# Editing a minibinder against signal peptidase I

Our target was signal peptidase I from the SAR202 cluster, possibly a single domain of it. Enzymes of this family cut signal peptides from exported proteins. The site combined a largely hydrophobic N-terminal helix with nearby strands and loops.

Target sequence: MDFITGFIQRLIYLFTSARFVVDGASMEPTLVDSQSVVAVRSGRRSIRLERGDIVVFSHPEYPERIFIKRIVGFPDEQVRVAGGQVYIDDLLLPEPYLNGWTVDRPDLNRTWWNGPGELFVVGDNRQESRDSRSFGPVDGELILGRVWLRCWPLSSWTVEPGRKGRE

The starting design, a helical minibinder of 79 residues: DAELVREQKALLREGLPLVEEAIERARKSGLPDAAQKVRKFKKLRKDVRYFIKNDDVSEDDRADIAMAAYDALMYLLNN

Structure prediction before any mutation:
């Protein structure tokens, strides 16, 4: 399949819109500090994103700060965090991308109610992430893109790292 | 950038046979999601054909086409 793989590389090259460098540990082990990622806009609105996608967004209180987090909650959903688990509309959200690396943060346990157009985002490094558990749901208009490819260093190229652990 | 858009169109034109292969393979798969995959890839084909012929396709819509094309290519690699 060298032809299809080569075609995929050309597709990524011609259609990528932004590169970002991971700063910090909040998405470990999925994304580690100093890795480069490619973000591609996923449609025109946040509702075309999928649960478990990794997104790049502007911080709601500090617009100059760019964050990378995983979507766990969508508009009009109840999100409850308890015992290291996430519940969506009272149903346990399976989070296989964590590989059992969940940590209870009792100071962050509570319930949120996403409004229209709001997303609930959480870092994969649950102990080290400042995310919607701290600053609440994020307006989907703040989303700059969906992480599509981890591309630096070259040996760590992974297409759609957010979707890798959801299956 | 008009030159970038021309290159994007040229690549997607090259890719139309692969989209056709994805449609046919999904149709013949016999799997429970076959009809869904066929609809998804036919929409991709329609969107690619439109983009090739028109200049009113936004950057966001081009990104959507690229993501759908990626899905079709991954389908071919895995099936």
């Amino acid at each position: 399949m060298d032809f299809i793989t080569g075609f995929i590389q050309r597709l990524i090259y011609l259609f990528t819109s932004a590169r970002f460098v991971v700063d910090g540990a909040s998405m470990e082990p999925t994304l580690v500090d100093s890795q480069s990622v490619v973000a591609v806009r996923s449609g025109r609105r946040s509702i075309r994103l999928e649960r478990g996608d990794i997104v790049v967004f502007s911080h709601p209180e500090y617009p100059e700060r760019i964050f990378i987090k995983r979507i766990v909650g969508f508009p009009d959903e109840q999100v409850r965090v308890a015992g290291g688990q996430v519940y969506i509309d009272d149903l346990l959200l399976p989070e296989p991308y964590l590989n059992g690396w969940t940590v209870d943060r009792p100071d962050l346990n509570r319930t949120w109610w996403n409004g229209p157009g709001e997303l609930f985002v959480v870092g994969d490094n649950r102990q080290e992430s400042r995310d919607s558990r701290s600053f609440g749901p994020v307006d989907g208009e703040l989303i700059l893109g969906r992480v599509w490819l981890r591309c630096w260093p070259l040996s760590s190229w992974t297409v759609e790292p957010g979707r890798k652990g959801r299956e | 950038d008009a030159e970038l858009v021309r290159e994007q169109k040229a690549l997607l034109r090259e890719g139309l046979p692969l989209v056709e292969e994805a449609i046919e393979r999904a149709r013949k798969s016999g799997l429970p999601d076959a009809a869904q995959k066929v609809r998804k890839f036919k929409k991709l084909r329609k969107d690619v054909r439109y983009f090739i012929k028109n200049d009113d396709v936004s950057e966001d819509d081009r990104a959507d086409i690229a993501m759908a094309a990626y899905d079709a290519l991954m389908y071919l690699l895995n099936n």

Every structure and binding effect here was computed, and none was measured at the bench. Each round edited the parent, meaning the best design so far. Edited residues belong to the binder, and the residues they touch belong to the target.

## Round 1: A to R at position 66, A to I at position 69

We began in the binder's third helix, where A66 touched L11 and F15, and A69 touched L11. The variant came out behind in the prediction and was dropped. It had no reliable placement on the target. Either larger side chain may have crowded the target helix.

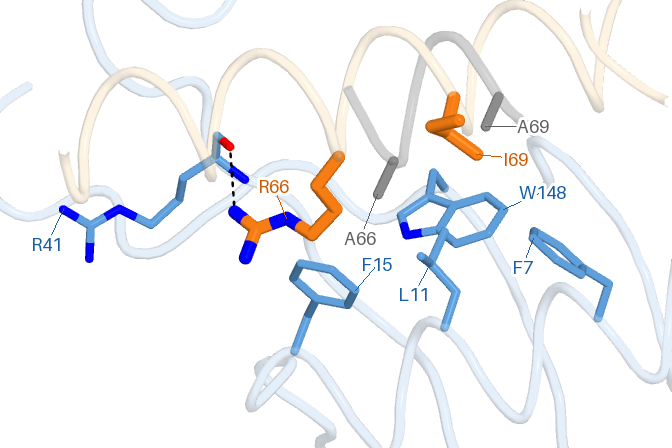
A to R at position 66 and A to I at position 69 near target L11 and F15, with old side chains gray, new ones orange and target residues blue. Throughout, dashed lines are the polar contacts of just the one model drawn; the text follows the consensus of the predictions, so the two can differ.

## Round 2: A to V at position 66, M to R at position 74

A66 lay against L11 and F15, while M74, further along the helix, grazed I8. The prediction came out about level, so the parent stayed. V66 added W148 to its contacts and binder F51 reached F15, but R74 found no lasting partner. The edits may have been neutral or offset each other.

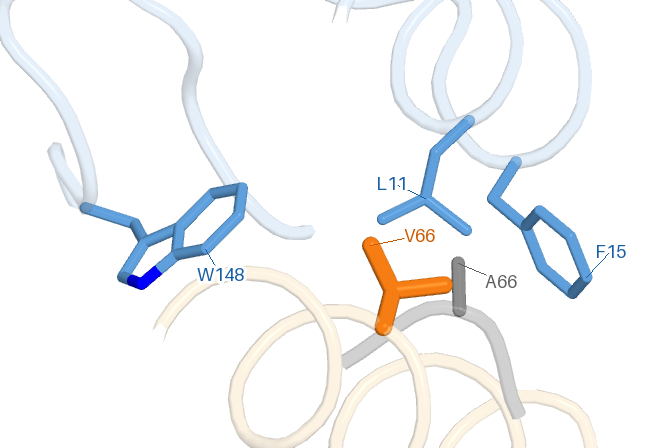
A to V at position 66, with target L11, F15 and W148.

## Round 3: L to M at position 11

In the first helix, binder L11 nestled among target F7, R10, L11 and L14. This variant was expected to bind about as well as the parent, which remained. Methionine kept those partners, and binder F51 met F15. One hydrophobic side chain apparently stood in for another.

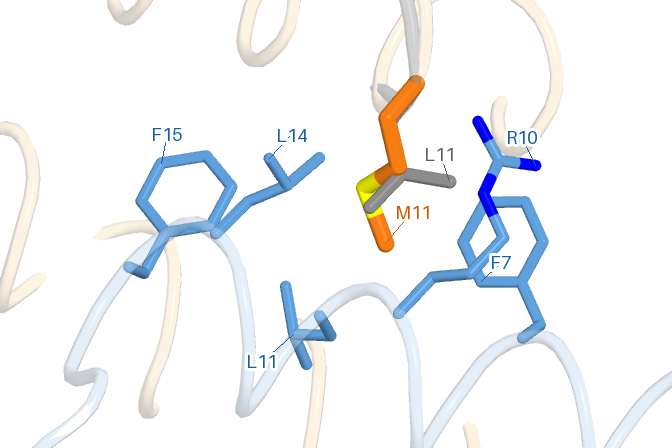
L to M at position 11 near target F7, R10, L11 and L14, with the old binder laid onto the new pose.

## Round 4: A to N at position 66, A to D at position 68

A66 touched L11 and F15, whereas A68 had no regular partner. The pair came out ahead in the prediction and became the parent. N66 kept alanine's contacts, and D68 made no stable ones. Elsewhere, binder Y70 gained a hydrogen bond to W157 and binder L4 met L14, while binder E7 and Q8 lost contacts. A shift in seating may have helped, but neither edit could be credited alone.

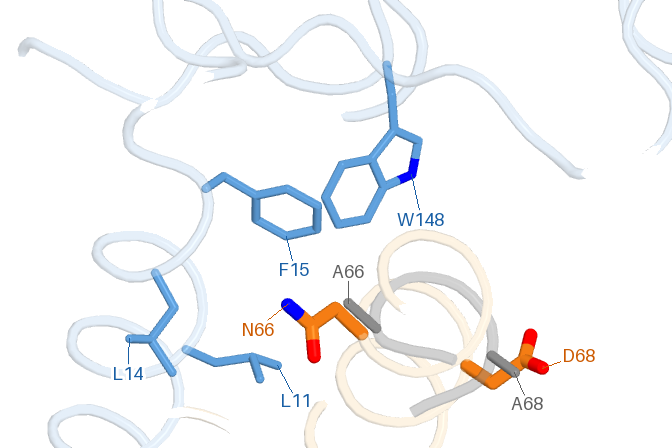
A to N at position 66 and A to D at position 68, with target L11, L14, F15 and W148.

## Round 5: L to M at position 11

In the new parent, binder L11 still touched F7, R10, L11 and L14. This time methionine was expected to make a weaker binder, and leucine stayed. The complex could not be modelled with confidence. Tolerance for the edit seemed to depend on the rest of the design.

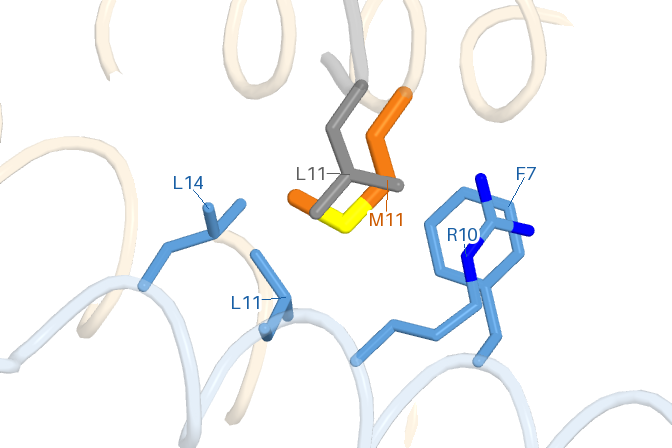
L to M at position 11, with target F7, R10, L11 and L14.

## Round 6: A to V at position 63

A63, in the third helix, only brushed F15. The prediction was essentially unchanged, and the edit was not kept. Valine sat more firmly against F15, but binder L4 and L77 lost contacts, perhaps cancelling the gain.

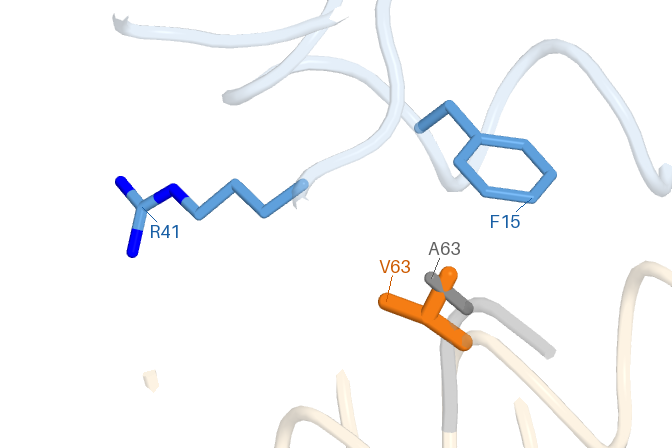
A to V at position 63, with target F15 and R41.

## Round 7: G to S at position 15

G15, in the first helix, lightly touched F7. Serine fell behind in the prediction and was discarded. No dependable pose emerged; possibly even a small polar side chain fitted poorly so close to that ring.

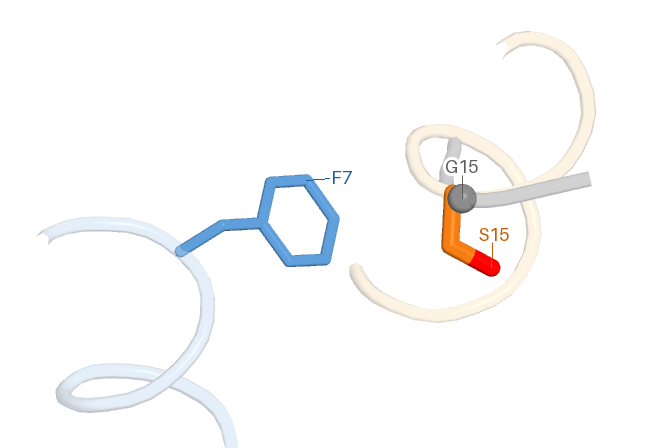
G to S at position 15, with target F7.

## Round 8: L to I at position 11

Binder L11 again started among F7, R10, L11 and L14. A weaker binder was expected, so the parent stood. Isoleucine lost target L11, although binder E7 regained L14. Branching nearer the backbone probably suited this spot less well.

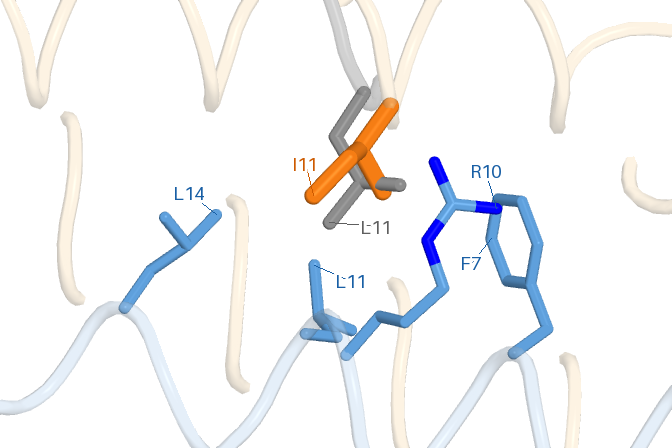
L to I at position 11, with target F7, R10, L11 and L14.

## Round 9: A to M at position 63

A63 had only its glancing contact with F15. The variant was expected to be a stronger binder and became the parent. M63 reached both F15 and V40, while binder L4 left L14. Length may have mattered, since the shorter valine had not reached V40.

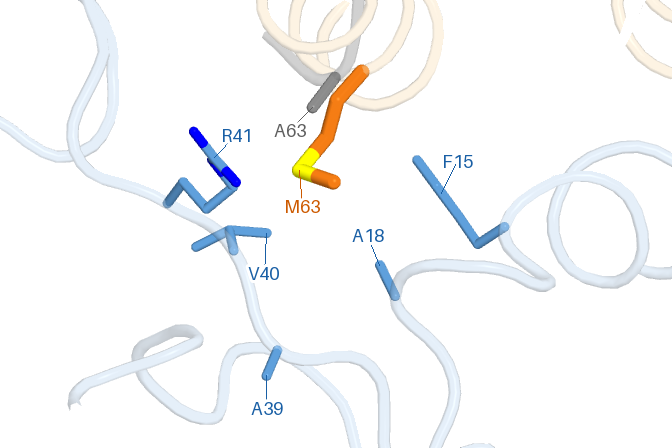
A to M at position 63, with target F15 and V40.

## Round 10: L to Y at position 18, Y to R at position 70

L18, in the first helix, skimmed F3 and F7. Y70, in the third, touched I8, W148, W157 and V159, and hydrogen-bonded to W157. The pair came out far behind in the prediction and was dropped. Its placement was uncertain. Putting charge into a hydrophobic patch was a plausible cause, though the bulkier Y18 could also have contributed.

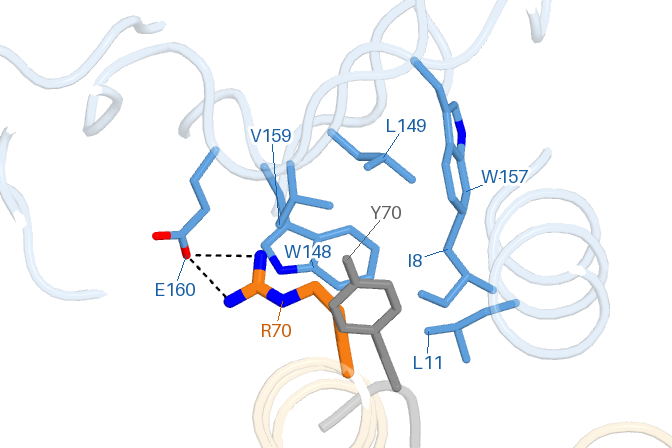
Y to R at position 70, with target I8, W148, W157 and V159.

## Round 11: E to A at position 59, D to N at position 64

In the third helix, E59 hydrogen-bonded to S17 and D64 rested against R45. This variant was expected to be a weaker binder, so both acids stayed. A59 lost its partner, N64 merely grazed G43 and R44, and binder D47 lost a salt bridge to R44. Removing negative charge near an arginine-rich loop probably hurt, though the edits were not separated.

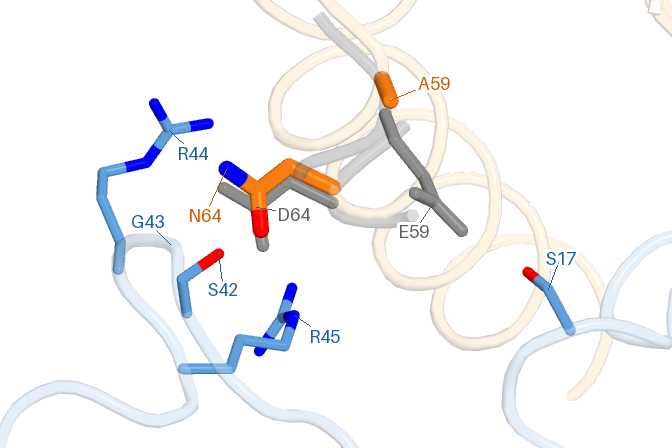
E to A at position 59 and D to N at position 64, with target S17, G43, R44 and R45.

## Round 12: L to F at position 12

L12, in the first helix, now leaned on target L11. Phenylalanine came out ahead in the prediction and was carried forward. It kept that partner, while binder L4 regained L14 and binder Q8 again hydrogen-bonded to the L14 backbone. The ring may have helped seat the helix.

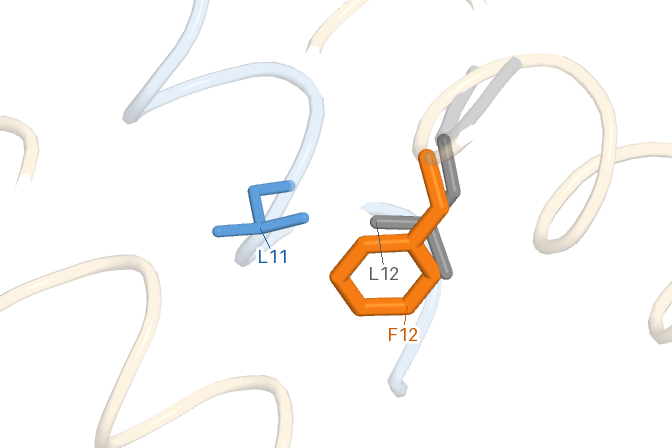
L to F at position 12, with target L11.

## Round 13: L to A at position 4

Near the start of the first helix, L4 touched L14. The prediction put alanine behind, and leucine was retained. A4 scarcely reached L14, and binder Q8 lost its hydrogen bond. The longer side chain had probably steadied this end.

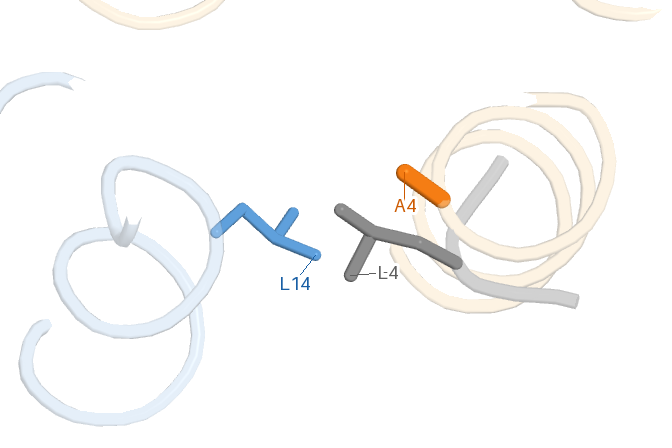
L to A at position 4, with target L14.

## Round 14: Q to E at position 36, D to I at position 71

Neither Q36, in the second helix, nor D71, in the third, had a lasting partner. Together the edits were expected to make a stronger binder, and both were kept. I71 met W148, while E36 remained unengaged. Binder D60 hydrogen-bonded to S42, binder L4 moved to T16, and binder E7 and Q8 lost interactions with L14. Hydrophobic contact with tryptophan was a likely benefit, but was not tested alone.

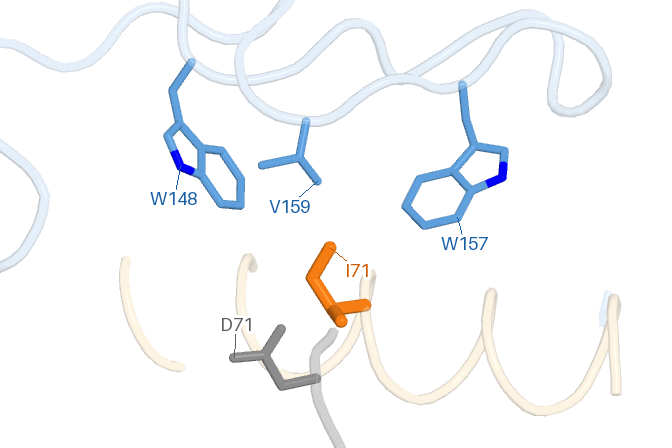
D to I at position 71, with target W148, W157 and V159.

## Round 15: D to W at position 68, A to L at position 69

By now D68 formed salt bridges with R44 and R45, and A69 still touched L11. A much weaker binder was expected, and the parent stayed. No trustworthy pose was found. Lost charge pairing, crowding at position 69, or both could have been responsible.

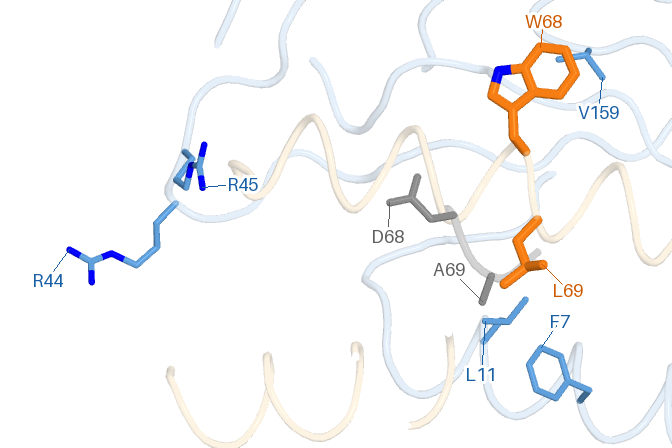
D to W at position 68 and A to L at position 69, with target L11, R44 and R45.

## The final design

The best design came from round 14. It carried F12, E36, M63, N66, D68 and I71, and finished far ahead of the start in the prediction, with a confidently modelled interface.

Final sequence: DAELVREQKALFREGLPLVEEAIERARKSGLPDAAEKVRKFKKLRKDVRYFIKNDDVSEDDRMDINMDAYIALMYLLNN

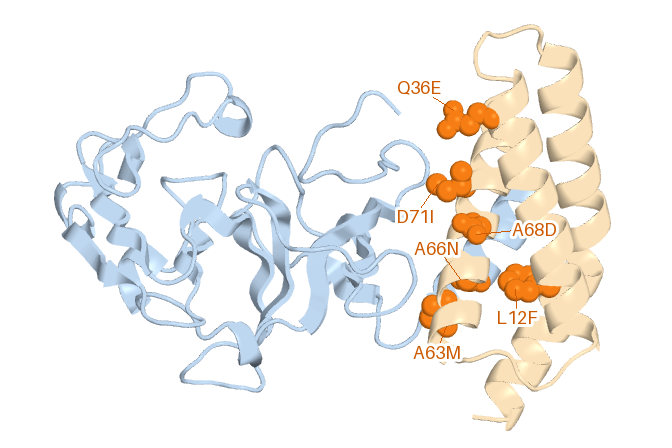
The final complex, with the target pale blue, the binder pale orange and side chains that differ from the start as orange spheres.

## What this target wants

The predictions favored hydrophobic cover for the target helix: leucine at binder positions 4 and 11, phenylalanine at 12 and methionine at 63, supported by the leucines at 18, 73, 76 and 77. Binder Y70, M67, I71 and M74 covered the patch around target W148 and W157, and binder N66 hydrogen-bonded to the backbone of target L11.

They also favored complementary charge, with binder D64 and D68 facing target R44 and R45, and binder E14 facing target R10.

They disfavored shortening position 4, replacing leucine at 11 or adding serine at 15. Paired edits suggested, less certainly, avoiding bulk at 69, arginine at 66 or 70, and loss of the acids near the arginine loop.